# Editing a minibinder against a NUDIX domain protein

The target is a NUDIX domain protein from Alphaproteobacteria.

Target sequence: MPKPVDPVEQSAALAWRRKKKRGLEYLLVTSRDTGRWVLPKGYVADGHTPPSSAAKEAWEEAGIRGEIADREIGRYCYRKLEIKGGGTLNVAVFPLKVAELADSWPEKSQRTRKWMDPEAAAKAVAEPELKTLLAAFARQFAETD

Starting binder sequence: MYSEKKAKRLFRKAVKKRPGYTASMSEYYSKDGKYAMLFFHFKNKKTGKASILVEAFPKELKN

Computed backbone of the complex, before any changes:
Amino acid sequence: MPKPVDPVEQSAALAWRRKKKRGLEYLLVTSRDTGRWVLPKGYVADGHTPPSSAAKEAWEEAGIRGEIADREIGRYCYRKLEIKGGGTLNVAVFPLKVAELADSWPEKSQRTRKWMDPEAAAKAVAEPELKTLLAAFARQFAETD
Amino acid sequence: MYSEKKAKRLFRKAVKKRPGYTASMSEYYSKDGKYAMLFFHFKNKKTGKASILVEAFPKELKN
Repeated sequence: MPKPVDPVEQSAALAWRRKKKRGLEYLLVTSRDTGRWVLPKGYVADGHTPPSSAAKEAWEEAGIRGEIADREIGRYCYRKLEIKGGGTLNVAVFPLKVAELADSWPEKSQRTRKWMDPEAAAKAVAEPELKTLLAAFARQFAETD
Repeated sequence: MYSEKKAKRLFRKAVKKRPGYTASMSEYYSKDGKYAMLFFHFKNKKTGKASILVEAFPKELKN
């Protein structure tokens, strides 16, 4: 089935690092609403592009400093909680090479952050399209390095 | 600690590492009002590929 072309509603940062022996890892955070493991994400903020907004969320939600690419690597959808109005949201994902994690950041008291290898991360997130995207990025990364 | 001098120094250092890129800087505040965020926008002059380097610093010096 062809994928519809939708405007970007939300953007997310796929924050990654490479350890010489441990390989590729992703930084995930818990959702404030459900406690599930998710990527840092939010609606594209006024005055931002989708990737700059994703980088803003990565800082605010996870204390991430780093360099985010301007091209998305994929998209996924998720269902908002009915108490939040329901509906399905389209999320564009941008890879962010992590330079440093801060010890103090805006949402530290509201979220947990955790490094996971790609298999563990794919298992931890709920959305099937996001699981696929995490695996695909890891394969692509291994082929180029 | 944030200051304009520190921001310019970091920007210049980041630009020096990226020959062949155009560069600009924008500044935003975190939603909690406690941090200045610096966005260093780089674009490769030949390929047009771009990225954003994000730095964040405490906005206030209050102890």

All structures and binding effects here are computed rather than measured, so they may be mistaken.

## 1. Variant S30Y

Problem: What happens when S30Y places a tyrosine in a loop of the starting binder?

Solution: The edit is expected to reduce affinity. Binder Ser30 hydrogen-bonds to target Trp59. Tyr30 instead rests against target Trp59 and Glu60 and hydrogen-bonds to the latter. Nearby contacts suffer, including the bond from the backbone of binder Lys31 to target Glu60, which suggests that the bulky ring disturbs its neighbors. The starting design remains the current lead.

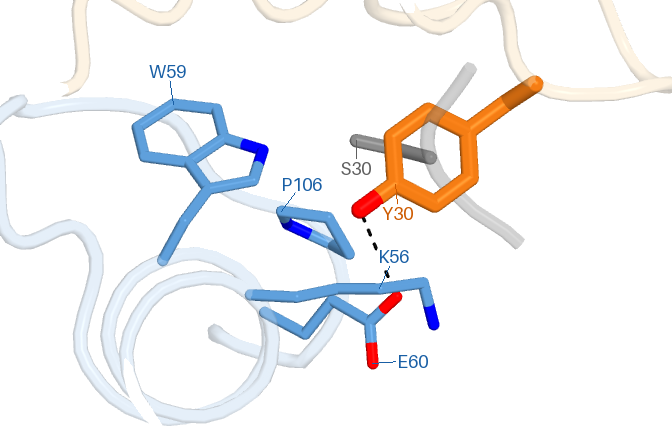
S30Y with target Lys56, Trp59, Glu60 and Pro106, showing the old side chain in gray, the new one in orange and target residues in blue. Throughout, dashed lines are the polar contacts of just the one model drawn; the text follows the consensus of the predictions, so the two can differ.

## 2. Variant K31R

Problem: Does K31R, which exchanges one positive loop residue for another, matter?

Solution: The modelled interaction gets stronger. Binder Arg31 keeps the lysine's salt bridge to target Glu107 and its contacts with target Glu60, and adds a salt bridge to target Glu57. Arginine's broad guanidinium group probably spans this acidic patch more easily, although it lies near positive target Lys56. Elsewhere, binder Glu55 pairs with target Arg65, while hydrogen bonds from binder Ser30 and Ala56 disappear. K31R is carried forward.

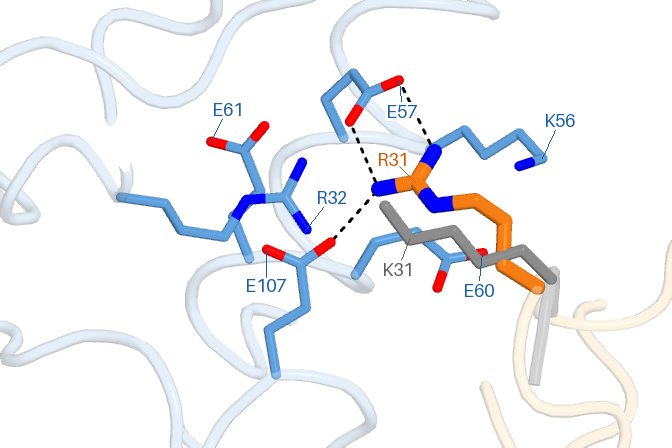
K31R with target Arg32, Lys56, Glu57, Glu60, Glu61 and Glu107.

## 3. Variant Y29E

Problem: How does Y29E, in the binder's first strand, compare with the current lead?

Solution: It is a better predicted binder. Tyrosine and glutamate alike only graze target Lys56 and Glu60, so the contacts do not explain the gain. The current lead now carries Y29E/K31R.

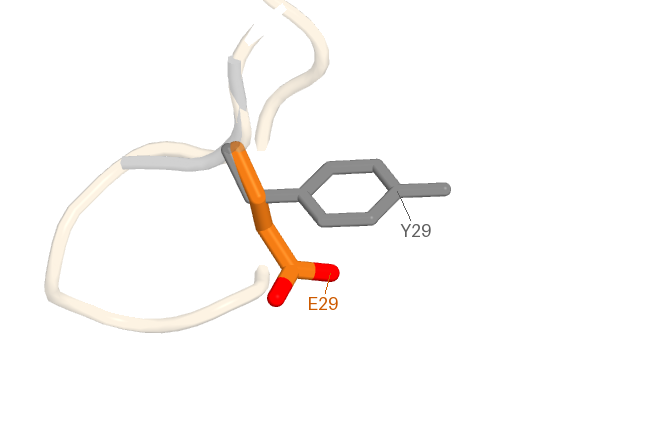
Y29E, with no target residue close enough to be drawn.

## 4. Variant I52Q

Problem: What follows when I52Q puts a polar side chain in the binder's third strand?

Solution: The change is computed to be unfavorable. Binder Ile52 lies against target Ser52 and Ile68, and its backbone pairs with that of Ile68. Gln52 preserves the pairing and the Ser52 contact and hydrogen-bonds to target Asp70, but no longer packs against Ile68. The new polar bond seems a poor trade for a fitted nonpolar contact. Ile52 stays.

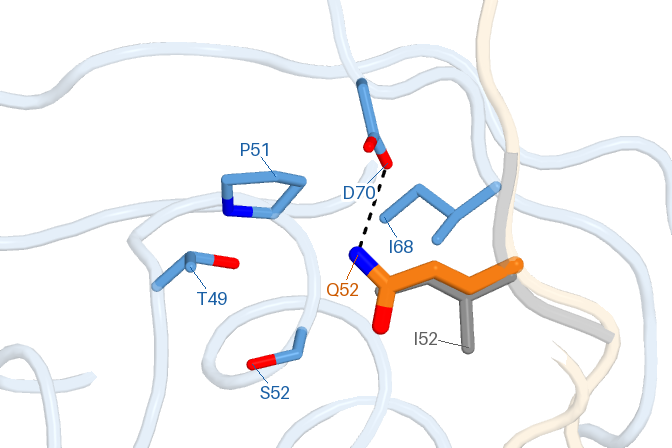
I52Q with target Thr49, Pro51, Ser52, Ile68 and Asp70.

## 5. Variant K49P

Problem: What is the effect of K49P, earlier in the same strand?

Solution: The modelled interaction gets weaker, and the edit is dropped. Neither residue makes lasting contact with the target, so any cause is probably indirect. Proline restricts the backbone and lacks an amide hydrogen, which may unsettle the strand just before binder Ala50 pairs with target Asp70.

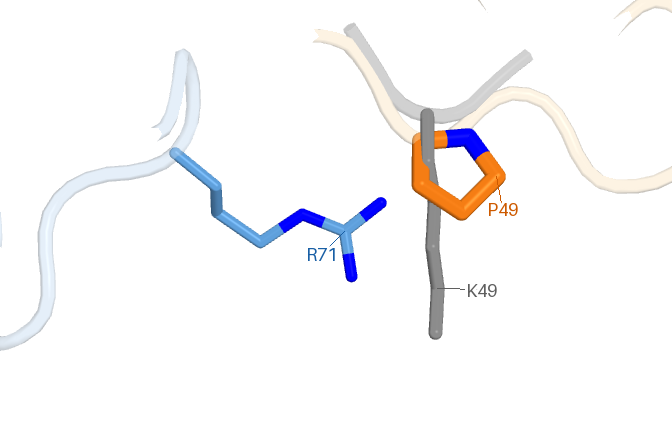
K49P with target Arg71.

## 6. Variant S26K/F39Y/A56V

Problem: S26K/F39Y/A56V alters the binder's first, second and third strands. How does it fare?

Solution: Predicted affinity is about the same. Binder Lys26 just brushes target Gly47, and Val56 leans on target Trp59 as alanine does. Binder Phe39 packs against target Ser52 and Lys56; Tyr39 hydrogen-bonds to their backbones and packs against His48 and Ser52. Meanwhile, binder Tyr35 loses touch with target Trp105 and Pro106. Gains and losses may cancel, but the edits cannot be judged separately. None is kept.

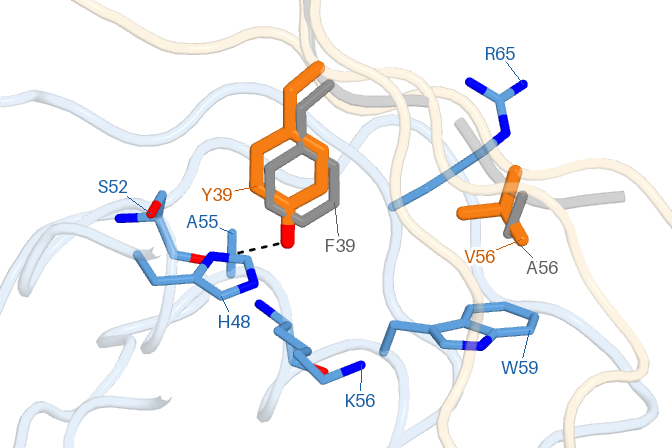
F39Y and A56V with target His48, Ser52, Ala55, Lys56, Trp59 and Arg65.

## 7. Variant E4K

Problem: Does reversing a charge in the binder's first helix with E4K make a difference?

Solution: The edit is computed to be essentially neutral. Neither glutamate nor lysine engages the target from this position, which fits the indifference to charge. The current lead stands.

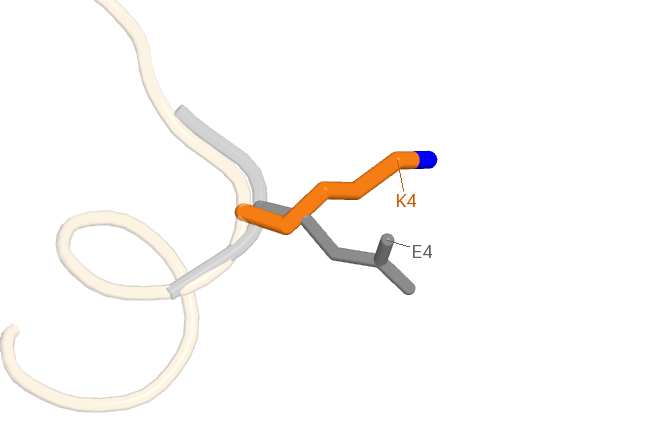
E4K, with no target residue close enough to be drawn.

## 8. Variant E4K/Y28G/A56V

Problem: What does E4K/Y28G/A56V do, given that it also removes a ring from the first strand?

Solution: The modelled interaction holds roughly steady. Binder Lys4 again has no partner. Gly28 gives up the tyrosine's packing against target His48, while Val56 extends alanine's contact with target Trp59 to include Arg65. Either the ring at binder position 28 contributes little or the other changes offset its loss. The variant is set aside.

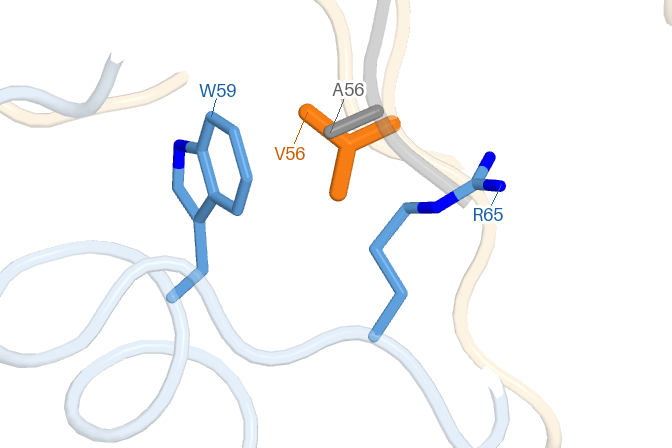
A56V with target Trp59 and Arg65.

## 9. Variant F42L

Problem: How does the binder respond to F42L in its second strand?

Solution: No real change in affinity is expected. Both side chains have only marginal contact with target Glu67, so the ring appears unnecessary for this interface. Binder Phe39 picks up a contact with target Ala55, without evident benefit. Phe42 is retained.

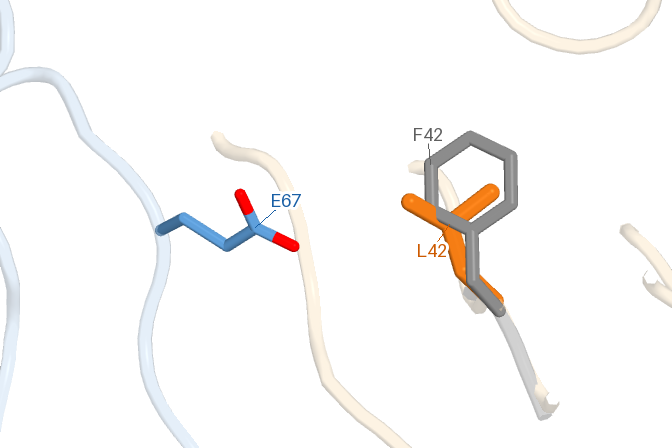
F42L with target Glu67.

## 10. Variant V54I

Problem: V54I lengthens a third-strand side chain by one carbon. What results?

Solution: The variant is an equally good predicted binder, or nearly so. Binder Ile54 keeps valine's backbone hydrogen bond with target Gly66 and also reaches target Ala55. Both residues branch at the beta carbon and suit strands, so the shared backbone pairing may matter more than the extra packing. Val54 stays.

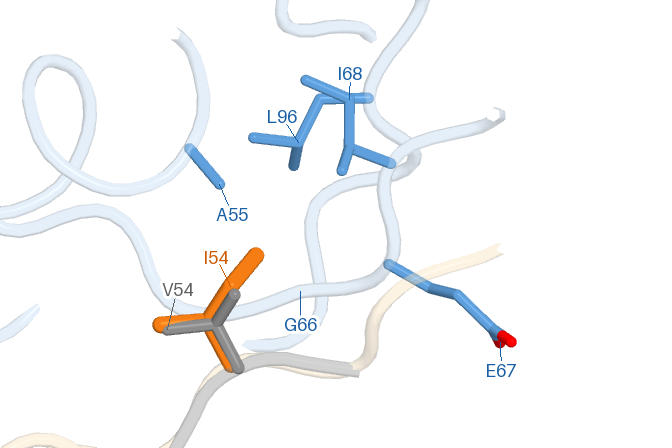
V54I with target Ala55, Gly66, Glu67, Ile68 and Leu96.

## 11. Variant I52L

Problem: What happens when I52L replaces isoleucine with its isomer?

Solution: This is expected to reduce affinity sharply. Binder Leu52 still touches target Ser52 and Ile68 and keeps the backbone pairing, so the contacts alone do not account for the drop. Leucine, like the glutamine of variant 4, lacks isoleucine's beta branch. That shape may steady the strand or fit the space between the target's helix and strand. The edit is discarded.

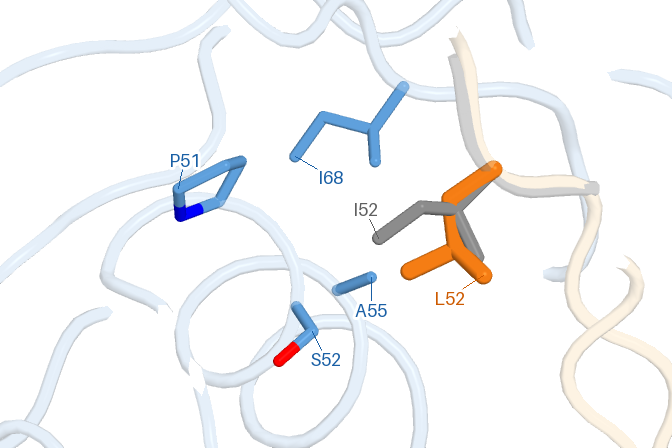
I52L with target Pro51, Ser52, Ala55 and Ile68.

## 12. Variant S51R

Problem: How does S51R, adding a positive charge to the third strand, compare?

Solution: It is a poorer predicted binder. Binder Ser51 hydrogen-bonds to target Glu67. Arg51 lies against that glutamate but forms neither a hydrogen bond nor a salt bridge, and binder Leu53 loses its own contact with Glu67. A short hydroxyl side chain apparently meets the carboxylate where a long one cannot, despite the opposite charges. Ser51 remains.

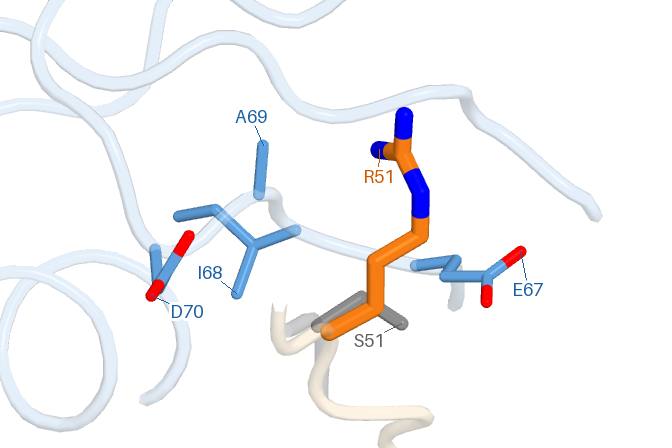
S51R with target Glu67, Ile68, Ala69 and Asp70.

## 13. Variant R31K/A50P/I52Y

Problem: What comes of R31K/A50P/I52Y, which restores the loop lysine and changes the third strand?

Solution: The combination is computed to be highly unfavorable, and no reliable bound arrangement emerges. In the current lead, binder Arg31 bridges target Glu57 and Glu107, while Ala50 and Ile52 pair with the backbones of target Asp70 and Ile68. Proline cannot donate a backbone hydrogen bond, tyrosine may crowd the isoleucine's site, and lysine undoes an earlier gain. Each could contribute, and none is adopted.

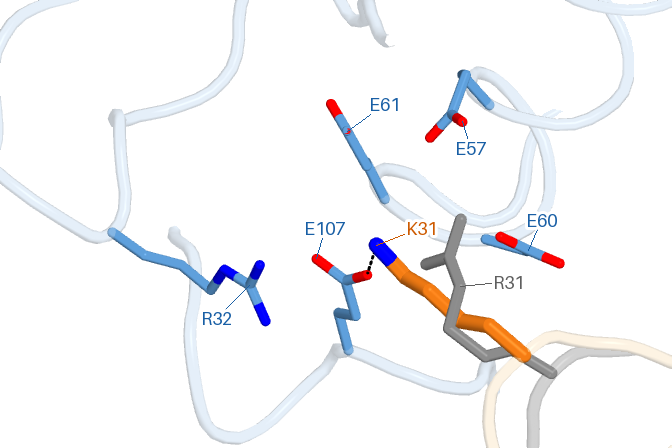
R31K with target Arg32, Glu57, Glu60, Glu61 and Glu107.

## 14. Variant F42Y

Problem: Does the hydroxyl added by F42Y affect the outcome?

Solution: The modelled interaction is little changed. Binder Tyr42 only skims target Glu67, as phenylalanine and leucine do. Hydrogen bonds appear from binder Glu29 to target Lys56 and from binder Ser30 to target Trp59, but bring no clear advantage. Position 42 seems peripheral, and the current lead is unchanged.

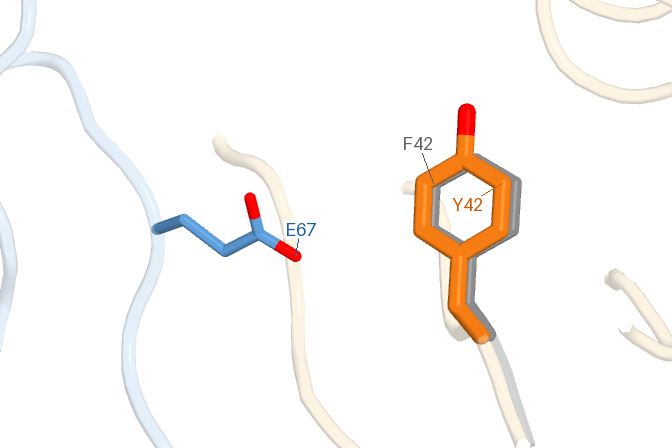
F42Y with target Glu67.

## 15. Variant Y28N/E29D/F39I

Problem: Y28N/E29D/F39I shrinks side chains in the first and second strands. What is the result?

Solution: The variant is a much poorer predicted binder. Binder Asn28 scarcely reaches target His48, where tyrosine packs, and Asp29 stays at the margin. Ile39 loses phenylalanine's packing against target Ser52 and Lys56, and binder Ala50 loses its backbone bond with target Asp70. Since variant 8 tolerates glycine at position 28, suspicion falls on F39I or on losing both rings together, though no edit is isolated. All are dropped.

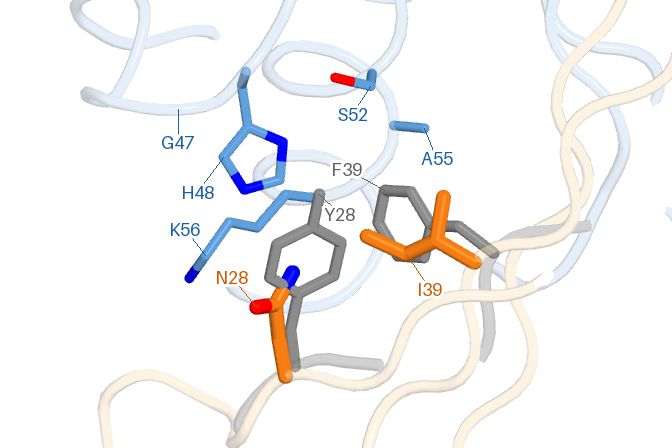
F39I and Y28N with target Gly47, His48, Ser52, Ala55 and Lys56.

## 16. Variant T22A/E29K/A56V

Problem: How does T22A/E29K/A56V, which edits the first and third strands, fare?

Solution: The set is expected to enhance affinity, and the binder shifts on the target. Binder position 22 has no stable contact before or after, and Lys29 loses even the glutamate's faint ones. Val56 packs against target Arg65 as well as Trp59. Binder Tyr28 gains packing with target Lys56, and binder Tyr35 packs against and hydrogen-bonds to target Glu60. Binder Arg31 moves away from target Lys56 but gives up its bonds to Glu57 and Glu60.

A56V also appears in neutral variants 6 and 8, so it cannot claim the gain alone; the new placement may be what matters. This variant becomes the current lead.

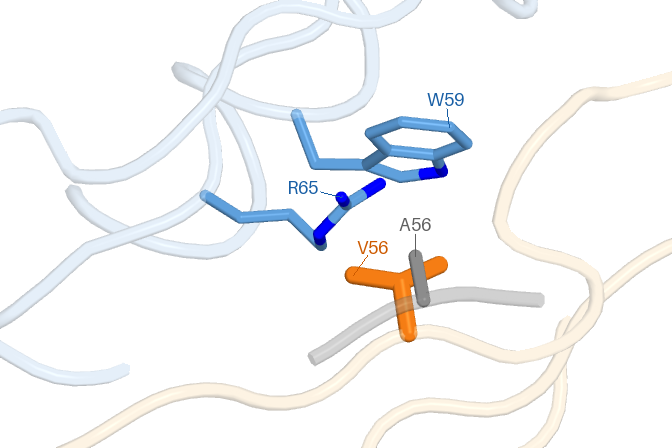
A56V with target Trp59 and Arg65.

## 17. Variant M37D/S51R/K59Y

Problem: What does M37D/S51R/K59Y do across the second strand, third strand and tail?

Solution: The modelled interaction gets far weaker, with no trustworthy placement of the binder. In the current lead, binder Met37 packs against target Lys56 and Trp59, a setting likely to suit a short, charged aspartate badly. S51R removes the hydroxyl that bonds to target Glu67 and is already computed to be unfavorable alone. Binder Lys59 lies against target Arg65 despite their like charges and bonds to it through the backbone; tyrosine's effect there is unknown. The edits are not kept.

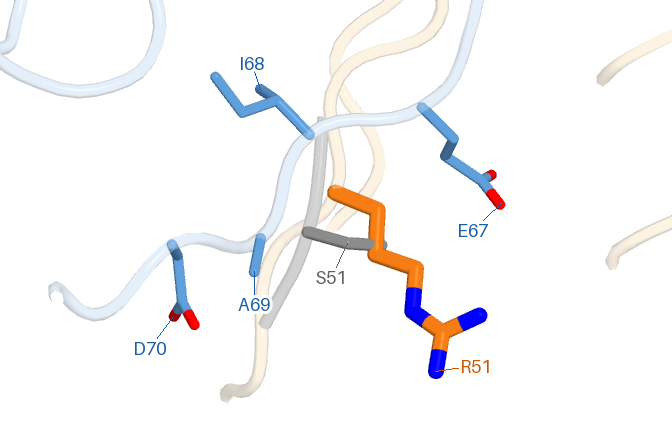
S51R with target Glu67, Ile68, Ala69 and Asp70.

## What the predictions favor

The best design overall is variant 16, which differs from the start by T22A/Y29K/K31R/A56V. It is a far better predicted binder, and its interface is modelled with confidence.

Final binder sequence: MYSEKKAKRLFRKAVKKRPGYAASMSEYKSRDGKYAMLFFHFKNKKTGKASILVEVFPKELKN

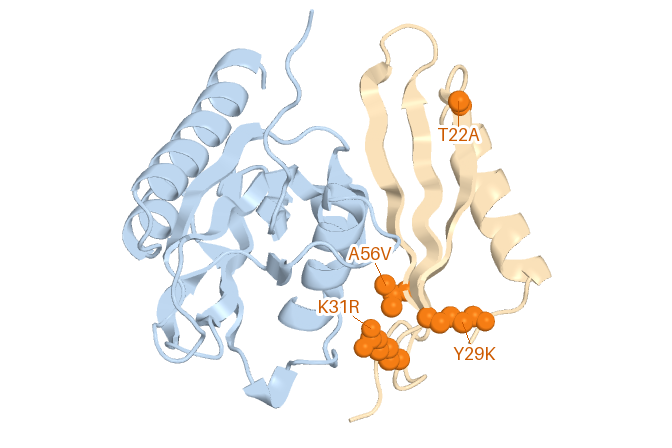
The final complex, with the target in pale blue, the binder in pale orange and side chains that differ from the start as orange spheres.

The predictions favor a binder strand that pairs with the target's exposed strand edge: binder Ala50, Ile52 and Val54 bond to the backbones of target Asp70, Ile68 and Gly66. Position 52 is especially selective, preferring isoleucine even to leucine, whereas position 54 accepts valine or isoleucine. Target Glu67 is met by the small hydroxyl of binder Ser51 and a salt bridge from binder Arg18.

Along the target's helix, the favored design supplies nonpolar and aromatic surface. Binder Tyr35, Met37 and Val56 gather around target Trp59, while Phe39 covers target Ser52 and nearby His48. Arginine outperforms lysine at binder position 31, although its salt bridges are not a steady feature of the final interface. The binder's tail adds contacts untested by single edits, with Glu60, Leu61 and Asn63 meeting the target loop from Ala102 to Pro106.

Binder positions 4 and 42 tolerate the substitutions tried. The predictions argue against tyrosine at binder position 30, arginine at 51, replacing Ile52, and proline in the pairing strand. With less certainty, because the edits come in groups, they also discourage aspartate at 37 and removing the rings at 28 and 39 together.